The starting design is a 115-residue nanobody (VHH) modelled against a helical surface of a Flavobacteriaceae histidine kinase, of which the sequence shown may be a single domain.

Target: MNTLQDYKGFNREKSIEELQYTMLNHIESLQIVKEELQFLQFLTQAQIFNPNTMDLFERLEHFKKELDKRIHKSGKLIIDANFHANQIANKIECDELACDNYFINAHNELEQYIHQFSNQTSKFKQDLFQYFKSVIKTA

Starting design: QLQLVESGGGLVQAGGSMRLSCAASRNIANFILGWHRQAPGKQRELVAKILIATESYADSVKGRFTISRDNTKNTVYLQMNSLKVEDTAVYYCAAYDWGGNRLYWGQGTQVTVSS

Predicted starting complex, target first:
Amino acid sequence: MNTLQDYKGFNREKSIEELQYTMLNHIESLQIVKEELQFLQFLTQAQIFNPNTMDLFERLEHFKKELDKRIHKSGKLIIDANFHANQIANKIECDELACDNYFINAHNELEQYIHQFSNQTSKFKQDLFQYFKSVIKTA
Amino acid sequence: QLQLVESGGGLVQAGGSMRLSCAASRNIANFILGWHRQAPGKQRELVAKILIATESYADSVKGRFTISRDNTKNTVYLQMNSLKVEDTAVYYCAAYDWGGNRLYWGQGTQVTVSS
């Protein structure tokens, strides 16, 4: 472990161990989101909707397309995040410090992609939840 | 050491398409790959980057350019569609080796878009 995470700045001065911890948390969060989206995708194909709903087929096809796109994107981000986490682990194991600007910039850029994905997907999920509430049959 | 050699550049009419290729001298599966360009009198700028799987693009080329990689051929591609005169530049292939903290550059290929 680095002896000091000083006051100069959080992202610029994070230890290699802090970078690893953060990326592993991102991977876990992405996996959860992917599983949530896959469940929502399953729900769009289930026979649970009020058949009298106007434009039901068209609206469901829109959501199905968006779900597929976001599930695919989550898969790509998980691949990249796992690769990056393995590179961090290799540097820790070999007692190397990954302090060059390119490695830190790559880490920050990947975090930006993950953050953008998470925000966009959260908004999408809220829209889909509201739609499901309006069209799912109630007992 | 990694050597990168670009090809596919040349003269093209505005609105046309062109595909650049960059051949690497060894396996690139663990590299971050990118295309940069430098127009006359301007600084070199990032055009497109591909991590292991995720792509990113400069705003000026989004929707028109596509980066891809073929790790079995040790090659990275840049498909350029709907070309504009402003896309005229020398295009450079770049590769970053995470393990060695090395950034490698190709020699560049000229792309000229005429109106």

Residues are numbered sequentially along each chain, without an antibody numbering scheme. All structures and changes in binding are computational predictions that have not been checked by experiment.

Much of the interface comes from CDR2. Its residues I52, A53 and T54 form backbone hydrogen bonds to target D80, and binder K49 forms a salt bridge with target E109. Binder L51 and S56 lie against target Y113, while I52 and the CDR1 residue N30 meet target F83. In CDR3, W98 rests against target F83, H84 and Q87, and binder Y96 and N101 reach target Y102 and D100, respectively. Each round modifies the best design so far, called the template.

## Round 1: S56E/Y96F

Predicted binding after S56E/Y96F is on par with that of the template, which is retained. Binder E56 stays against target Y113 but exchanges the serine's hydrogen bond to that residue for a salt bridge with target K73. In CDR3, F96 keeps the contact with target Y102 without the tyrosine hydroxyl. Binder T54 also gains packing against target K76 and D80, so the gains and losses may simply balance.

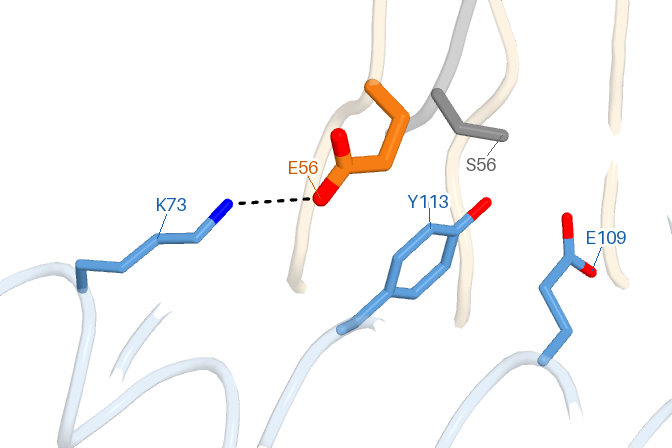
S56E beside target K73, E109 and Y113, with the old side chain in gray, the new one in orange and target residues in blue. In every panel, a dashed line is a polar contact in that particular model; the discussion ignores those that don't recur across predictions.

## Round 2: N30W/N101S

In the calculation, N30W/N101S seems neutral for binding, and neither substitution is kept. Binder W30 lies against target F83 as the asparagine does, and its much larger ring finds no additional partner. Binder S101 preserves the hydrogen bond to target D100 but gives up the asparagine's packing there.

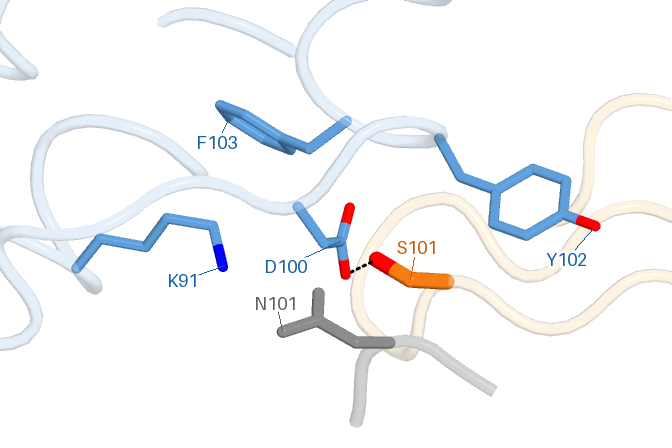
Binder N101S with target K91, D100, Y102 and F103.

## Round 3: A53I

Predicted affinity after A53I stands below that of the template, so alanine stays. Binder A53 fits against target K76 and I79 while its backbone bonds to target D80. The variant cannot be placed reliably on the target. A plausible inference is that the branched side chain needs more room than this close approach allows.

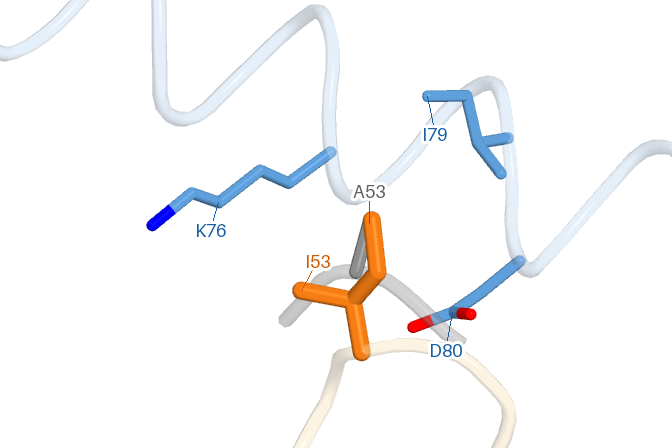
A53I with target K76, I79 and D80.

## Round 4: A53D

With A53D in place, binding is predicted to be much weaker than for the template, and the substitution is discarded. Again, no dependable bound structure emerges. Aspartate is larger than alanine and would bring a negative charge close to target I79 and D80, so desolvation and repulsion may add to the crowding, despite the nearby target K76.

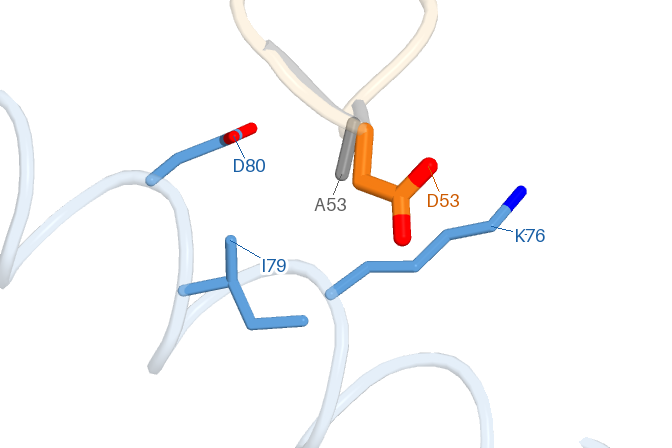
A53D with target K76, I79 and D80.

## Round 5: I32L/I52F

Computed binding after I32L/I52F is far worse than that of the template, and both isoleucines are retained. In the template, I32 in CDR1 only grazes target A106, whereas binder I52 sits against target I79 and F83 and bonds through its backbone to D80. The variant's placement is uncertain. A rigid phenyl ring at position 52 might displace that backbone, but its effect cannot be separated from that of I32L.

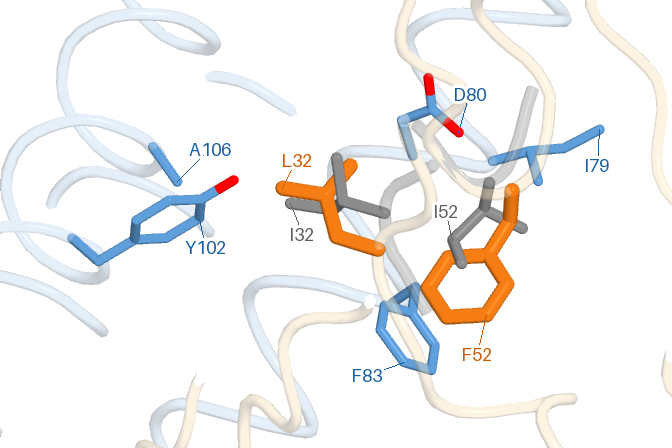
I32L/I52F with target I79, D80, F83, Y102 and A106.

## Round 6: L51V

L51V appears to hurt predicted binding and is not kept. Binder L51 spans target D80 and Y113, and the valine variant yields no trustworthy arrangement to compare with it. Valine is also hydrophobic but is shorter and branches nearer the backbone, which suggests that reach and shape matter here.

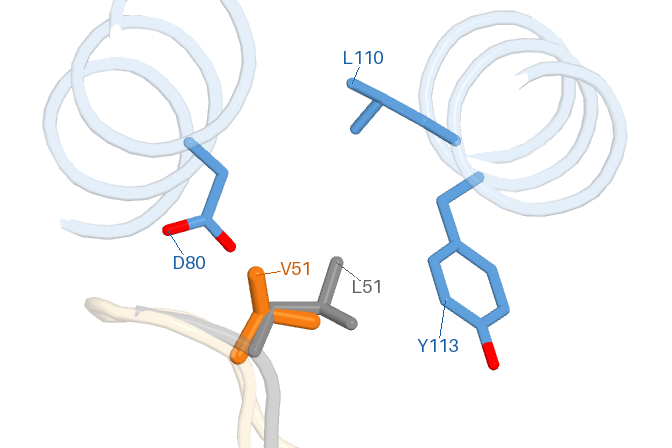
L51V with target D80, L110 and Y113.

## Round 7: T54F/S56D

Predicted affinity after T54F/S56D stands above that of the template, and this variant becomes the new template. Binder F54 loses the threonine's side-chain hydrogen bond to target D80 but keeps the backbone one, and its ring settles among target K73, K76, L77 and Y113. Binder D56 preserves the serine's hydrogen bond and packing with target Y113, and binder I52 gains packing against target D80.

The leucine, the tyrosine ring and the aliphatic stems of the lysines offer a nonpolar patch that should suit phenylalanine. Covering it is a reasonable explanation for the gain, although neither substitution is tested alone.

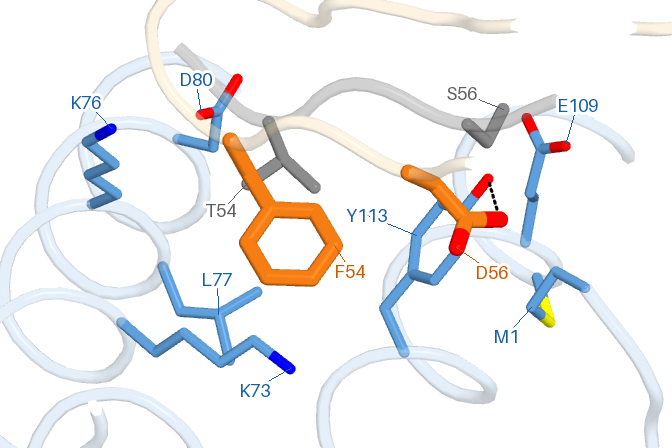
T54F/S56D with target M1, K73, K76, L77, D80, E109 and Y113.

## Round 8: D56R/Y96V

With D56R/Y96V in place, modelled binding is weaker than for the template, and the pair is dropped. Binder R56 still lies against target Y113, but its hydrogen bond goes to target Q116 instead. The smaller binder V96 does not maintain the tyrosine's contact with target Y102. Packing also disappears between binder I52 and target D80, and between binder N101 and target D100. The charge reversal, the lost ring or both could be responsible.

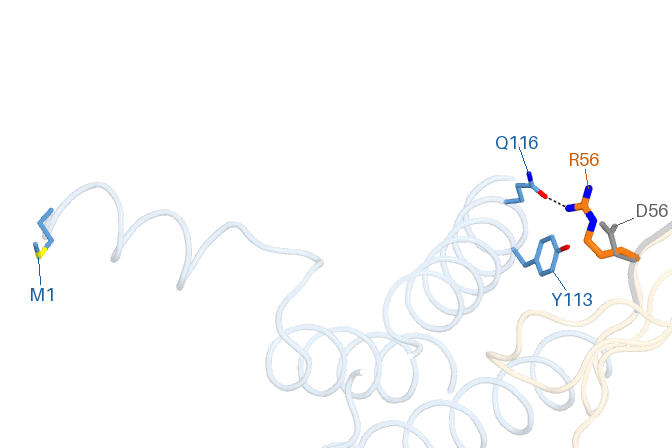
D56R with target M1, Y113 and Q116.

## Round 9: L51N

Predicted binding after L51N is far worse than that of the template, which keeps its leucine. The variant has no reliable binding geometry. Asparagine is roughly similar in size but puts a polar amide where leucine meets target D80 and Y113. Together with L51V, this suggests that the position needs both hydrophobicity and a suitable shape.

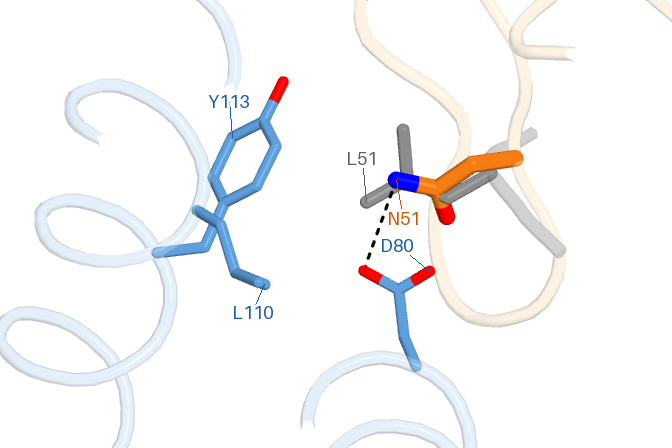
L51N with target D80, L110 and Y113.

## Round 10: L51K/N101Y

L51K/N101Y seems to hurt computed binding severely and is discarded. Binder K51 loses the leucine's contact with target Y113 and only brushes target D80 and A106, forming no salt bridge. Binder Y101 keeps the asparagine's contact with target Y102 but not with D100, and binder I52 loses its packing against target D80. The result fits a need for nonpolar packing at position 51, though N101Y may contribute.

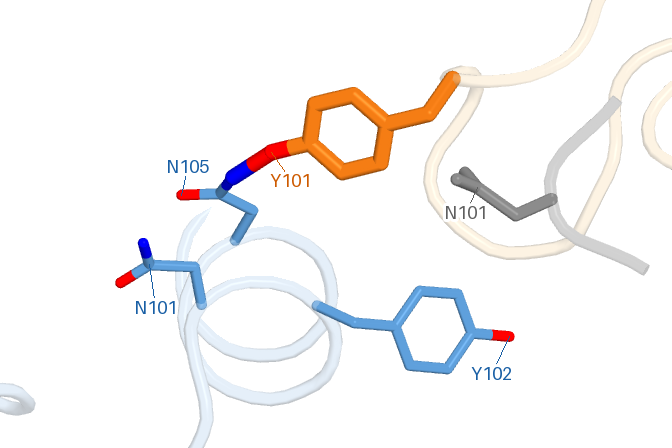
Binder N101Y with the target's N101, Y102 and N105, with the old binder superimposed on the new pose.

## Round 11: K49L/L51Q

Expected affinity after K49L/L51Q stands far below that of the template, and neither substitution is carried forward. The variant cannot be positioned with confidence. Leucine at binder position 49 cannot form the salt bridge with target E109, and glutamine at position 51 again replaces a nonpolar contact with a polar group. Because position 51 is already sensitive, the value of the salt bridge itself remains unresolved.

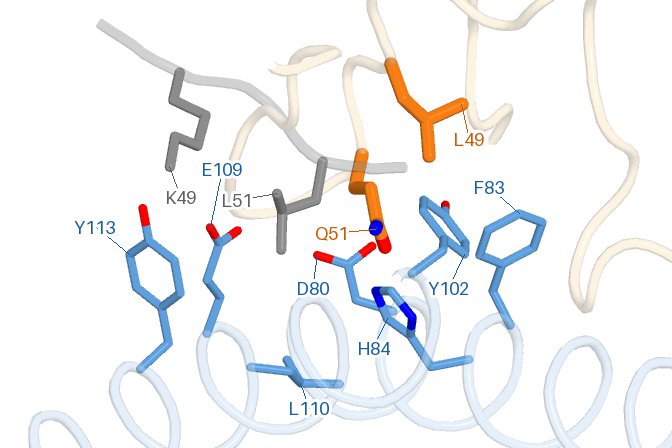
K49L/L51Q with target D80, F83, H84, Y102, E109, L110 and Y113.

## Round 12: D56S/W98E

With D56S/W98E in place, predicted binding is much weaker than for the template, which is retained. The variant's bound structure is uncertain. D56S restores a serine that bonds to target Y113 in the starting design. W98E replaces a broad indole, which in the template covers target F83, H84 and A106, with a smaller, charged side chain. Loss of that aromatic surface is the likelier cause, although this pair does not isolate it.

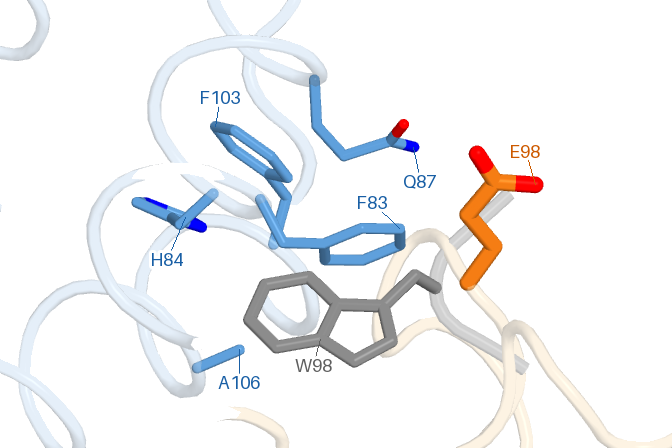
W98E with target F83, H84, Q87, F103 and A106, with the variant superimposed on the earlier design's pose.

## Round 13: Y96P/N101Q

Computed binding after Y96P/N101Q is comparable to that of the template, so the template stands. Binder P96 still touches target Y102, whereas Q101 loses the asparagine's contacts with target D100 and Y102. The nanobody shifts, giving its N30 a backbone hydrogen bond to target Y102 and taking its W98 off target H84. These CDR3 positions appear tolerant, perhaps because the rearrangement compensates.

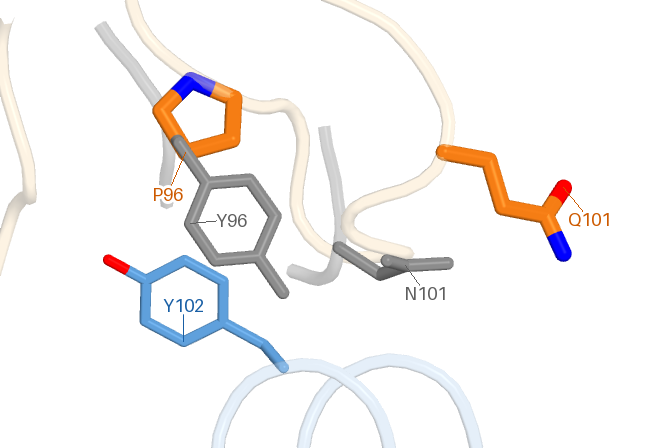
Y96P/N101Q with target Y102, with the old binder superimposed on the new pose.

## Round 14: A53H

A53H appears to weaken predicted binding greatly and is not kept. Binder H53 retains the alanine's contacts with target K76, I79 and D80, but the nanobody moves. Binder F54 leaves target K76 and picks up D80, L110 and E109. Binder L51 loses target Y113, and binder I52 loses its packing against target D80. The larger side chain seems to be accommodated at its neighbors' expense, consistent with limited room at position 53.

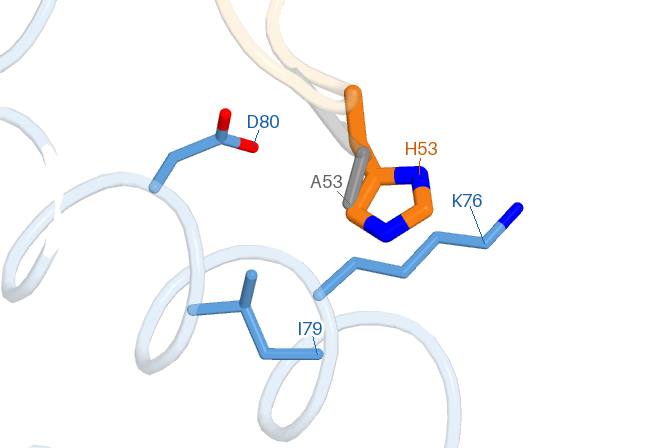
A53H with target K76, I79 and D80.

## Round 15: L33M

Predicted affinity after L33M is level with that of the template, and leucine stays. Neither side chain at this CDR1 position makes a persistent contact with the target. Binder N101 loses its packing against target D100 at no evident cost.

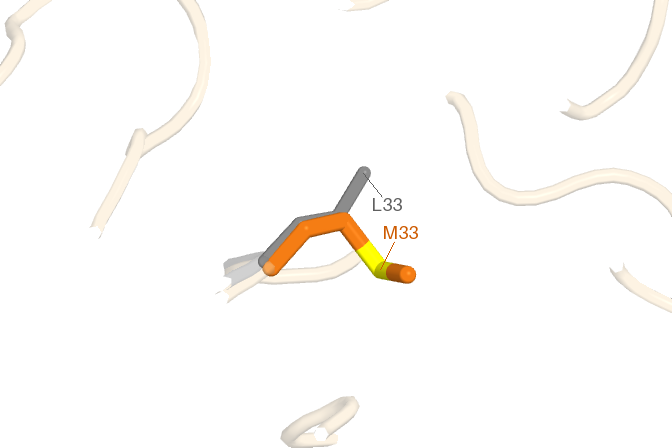
L33M, with no target residue near enough to be drawn.

## Round 16: A53Y/F54I

With A53Y/F54I in place, modelled binding is far weaker than for the template, and the pair is discarded. Both residues keep their predecessors' contacts, and binder I54 adds packing against target D80. Binder Y96 gains a hydrogen bond to the backbone of target F103, while binder E55 loses a salt bridge with target K76.

These changes do not readily explain so large a drop. Bulk at position 53 would fit the earlier results, but the loss of the F54 ring or the salt bridge may also matter.

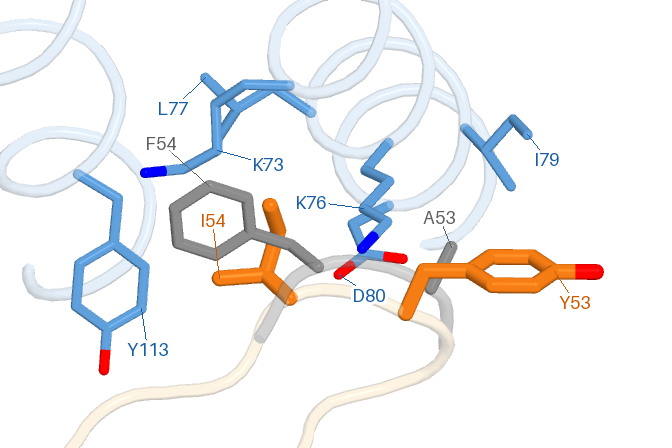
A53Y/F54I with target K73, K76, L77, I79, D80 and Y113.

## Round 17: L103E

Predicted binding after L103E is better than that of the template, and the substitution joins T54F/S56D in a new template. Neither leucine nor glutamate at this CDR3 position contacts the target consistently. Binder I52, Y96 and N101 lose packing against target D80, Y102 and D100, respectively. The contacts do not explain the gain.

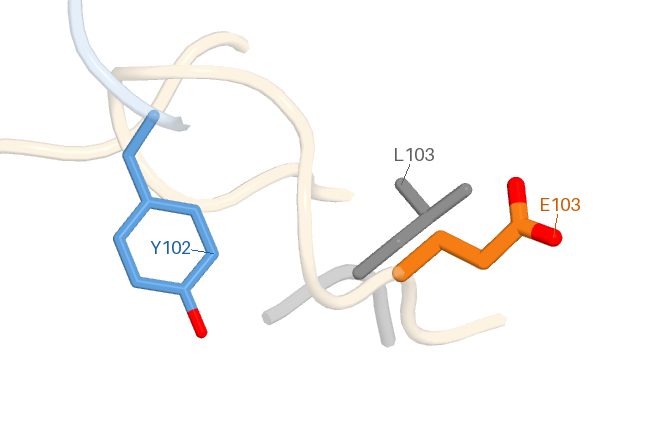
Binder L103E with target Y102.

## Round 18: A29I/Y96Q

A29I/Y96Q seems to help computed binding, and both substitutions are kept. Neither position 29 in CDR1 nor position 96 in CDR3 has a lasting target contact before or after. Elsewhere, binder W98 gains packing against target F103, and the backbones of binder G100 and target Y102 form a hydrogen bond. The pair may act indirectly by adjusting the loops, and the individual contributions are unknown.

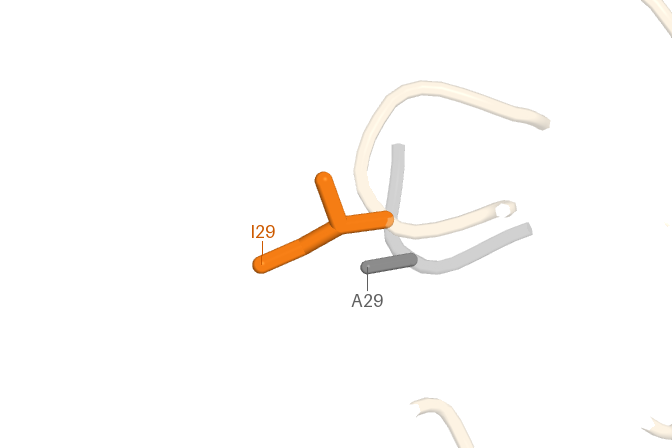
A29I, with no target residue near enough to be drawn.

## The resulting design and the target's preferences

The best design overall carries A29I/T54F/S56D/Y96Q/L103E. It is predicted to bind far better than the starting design, and its interface is modelled with confidence.

Final design: QLQLVESGGGLVQAGGSMRLSCAASRNIINFILGWHRQAPGKQRELVAKILIAFEDYADSVKGRFTISRDNTKNTVYLQMNSLKVEDTAVYYCAAQDWGGNREYWGQGTQVTVSS

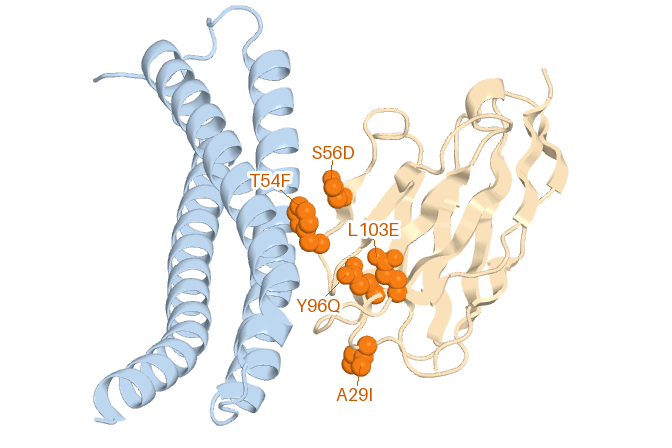
The whole final complex, with the target in pale blue, the binder in pale orange and side chains that differ from the start as orange spheres.

The predictions favor a CDR2 whose backbone at positions 52 to 54 bonds to target D80, surrounded by closely fitting nonpolar side chains. The clearest preferences, supported by single substitutions, are leucine at binder position 51, against target D80 and Y113, and alanine at position 53, against target K76 and I79.

Paired substitutions give less direct support to binder I52 against target F83, binder F54 in the patch around target L77, and binder W98 across target F83, H84, F103 and A106. The favored design also has salt bridges from binder K49 to target E109 and from binder E55 to target K76, and a hydrogen bond from binder D56 to target Y113. Binder positions 30, 33, 96 and 101 tolerate at least some change, and the gains from L103E and A29I/Y96Q suggest that residues outside direct contact are worth varying.

The predictions argue against shorter, polar or charged side chains at binder position 51 and against enlarging A53. More tentatively, they disfavor an aromatic ring at position 52 and an acidic residue in place of W98.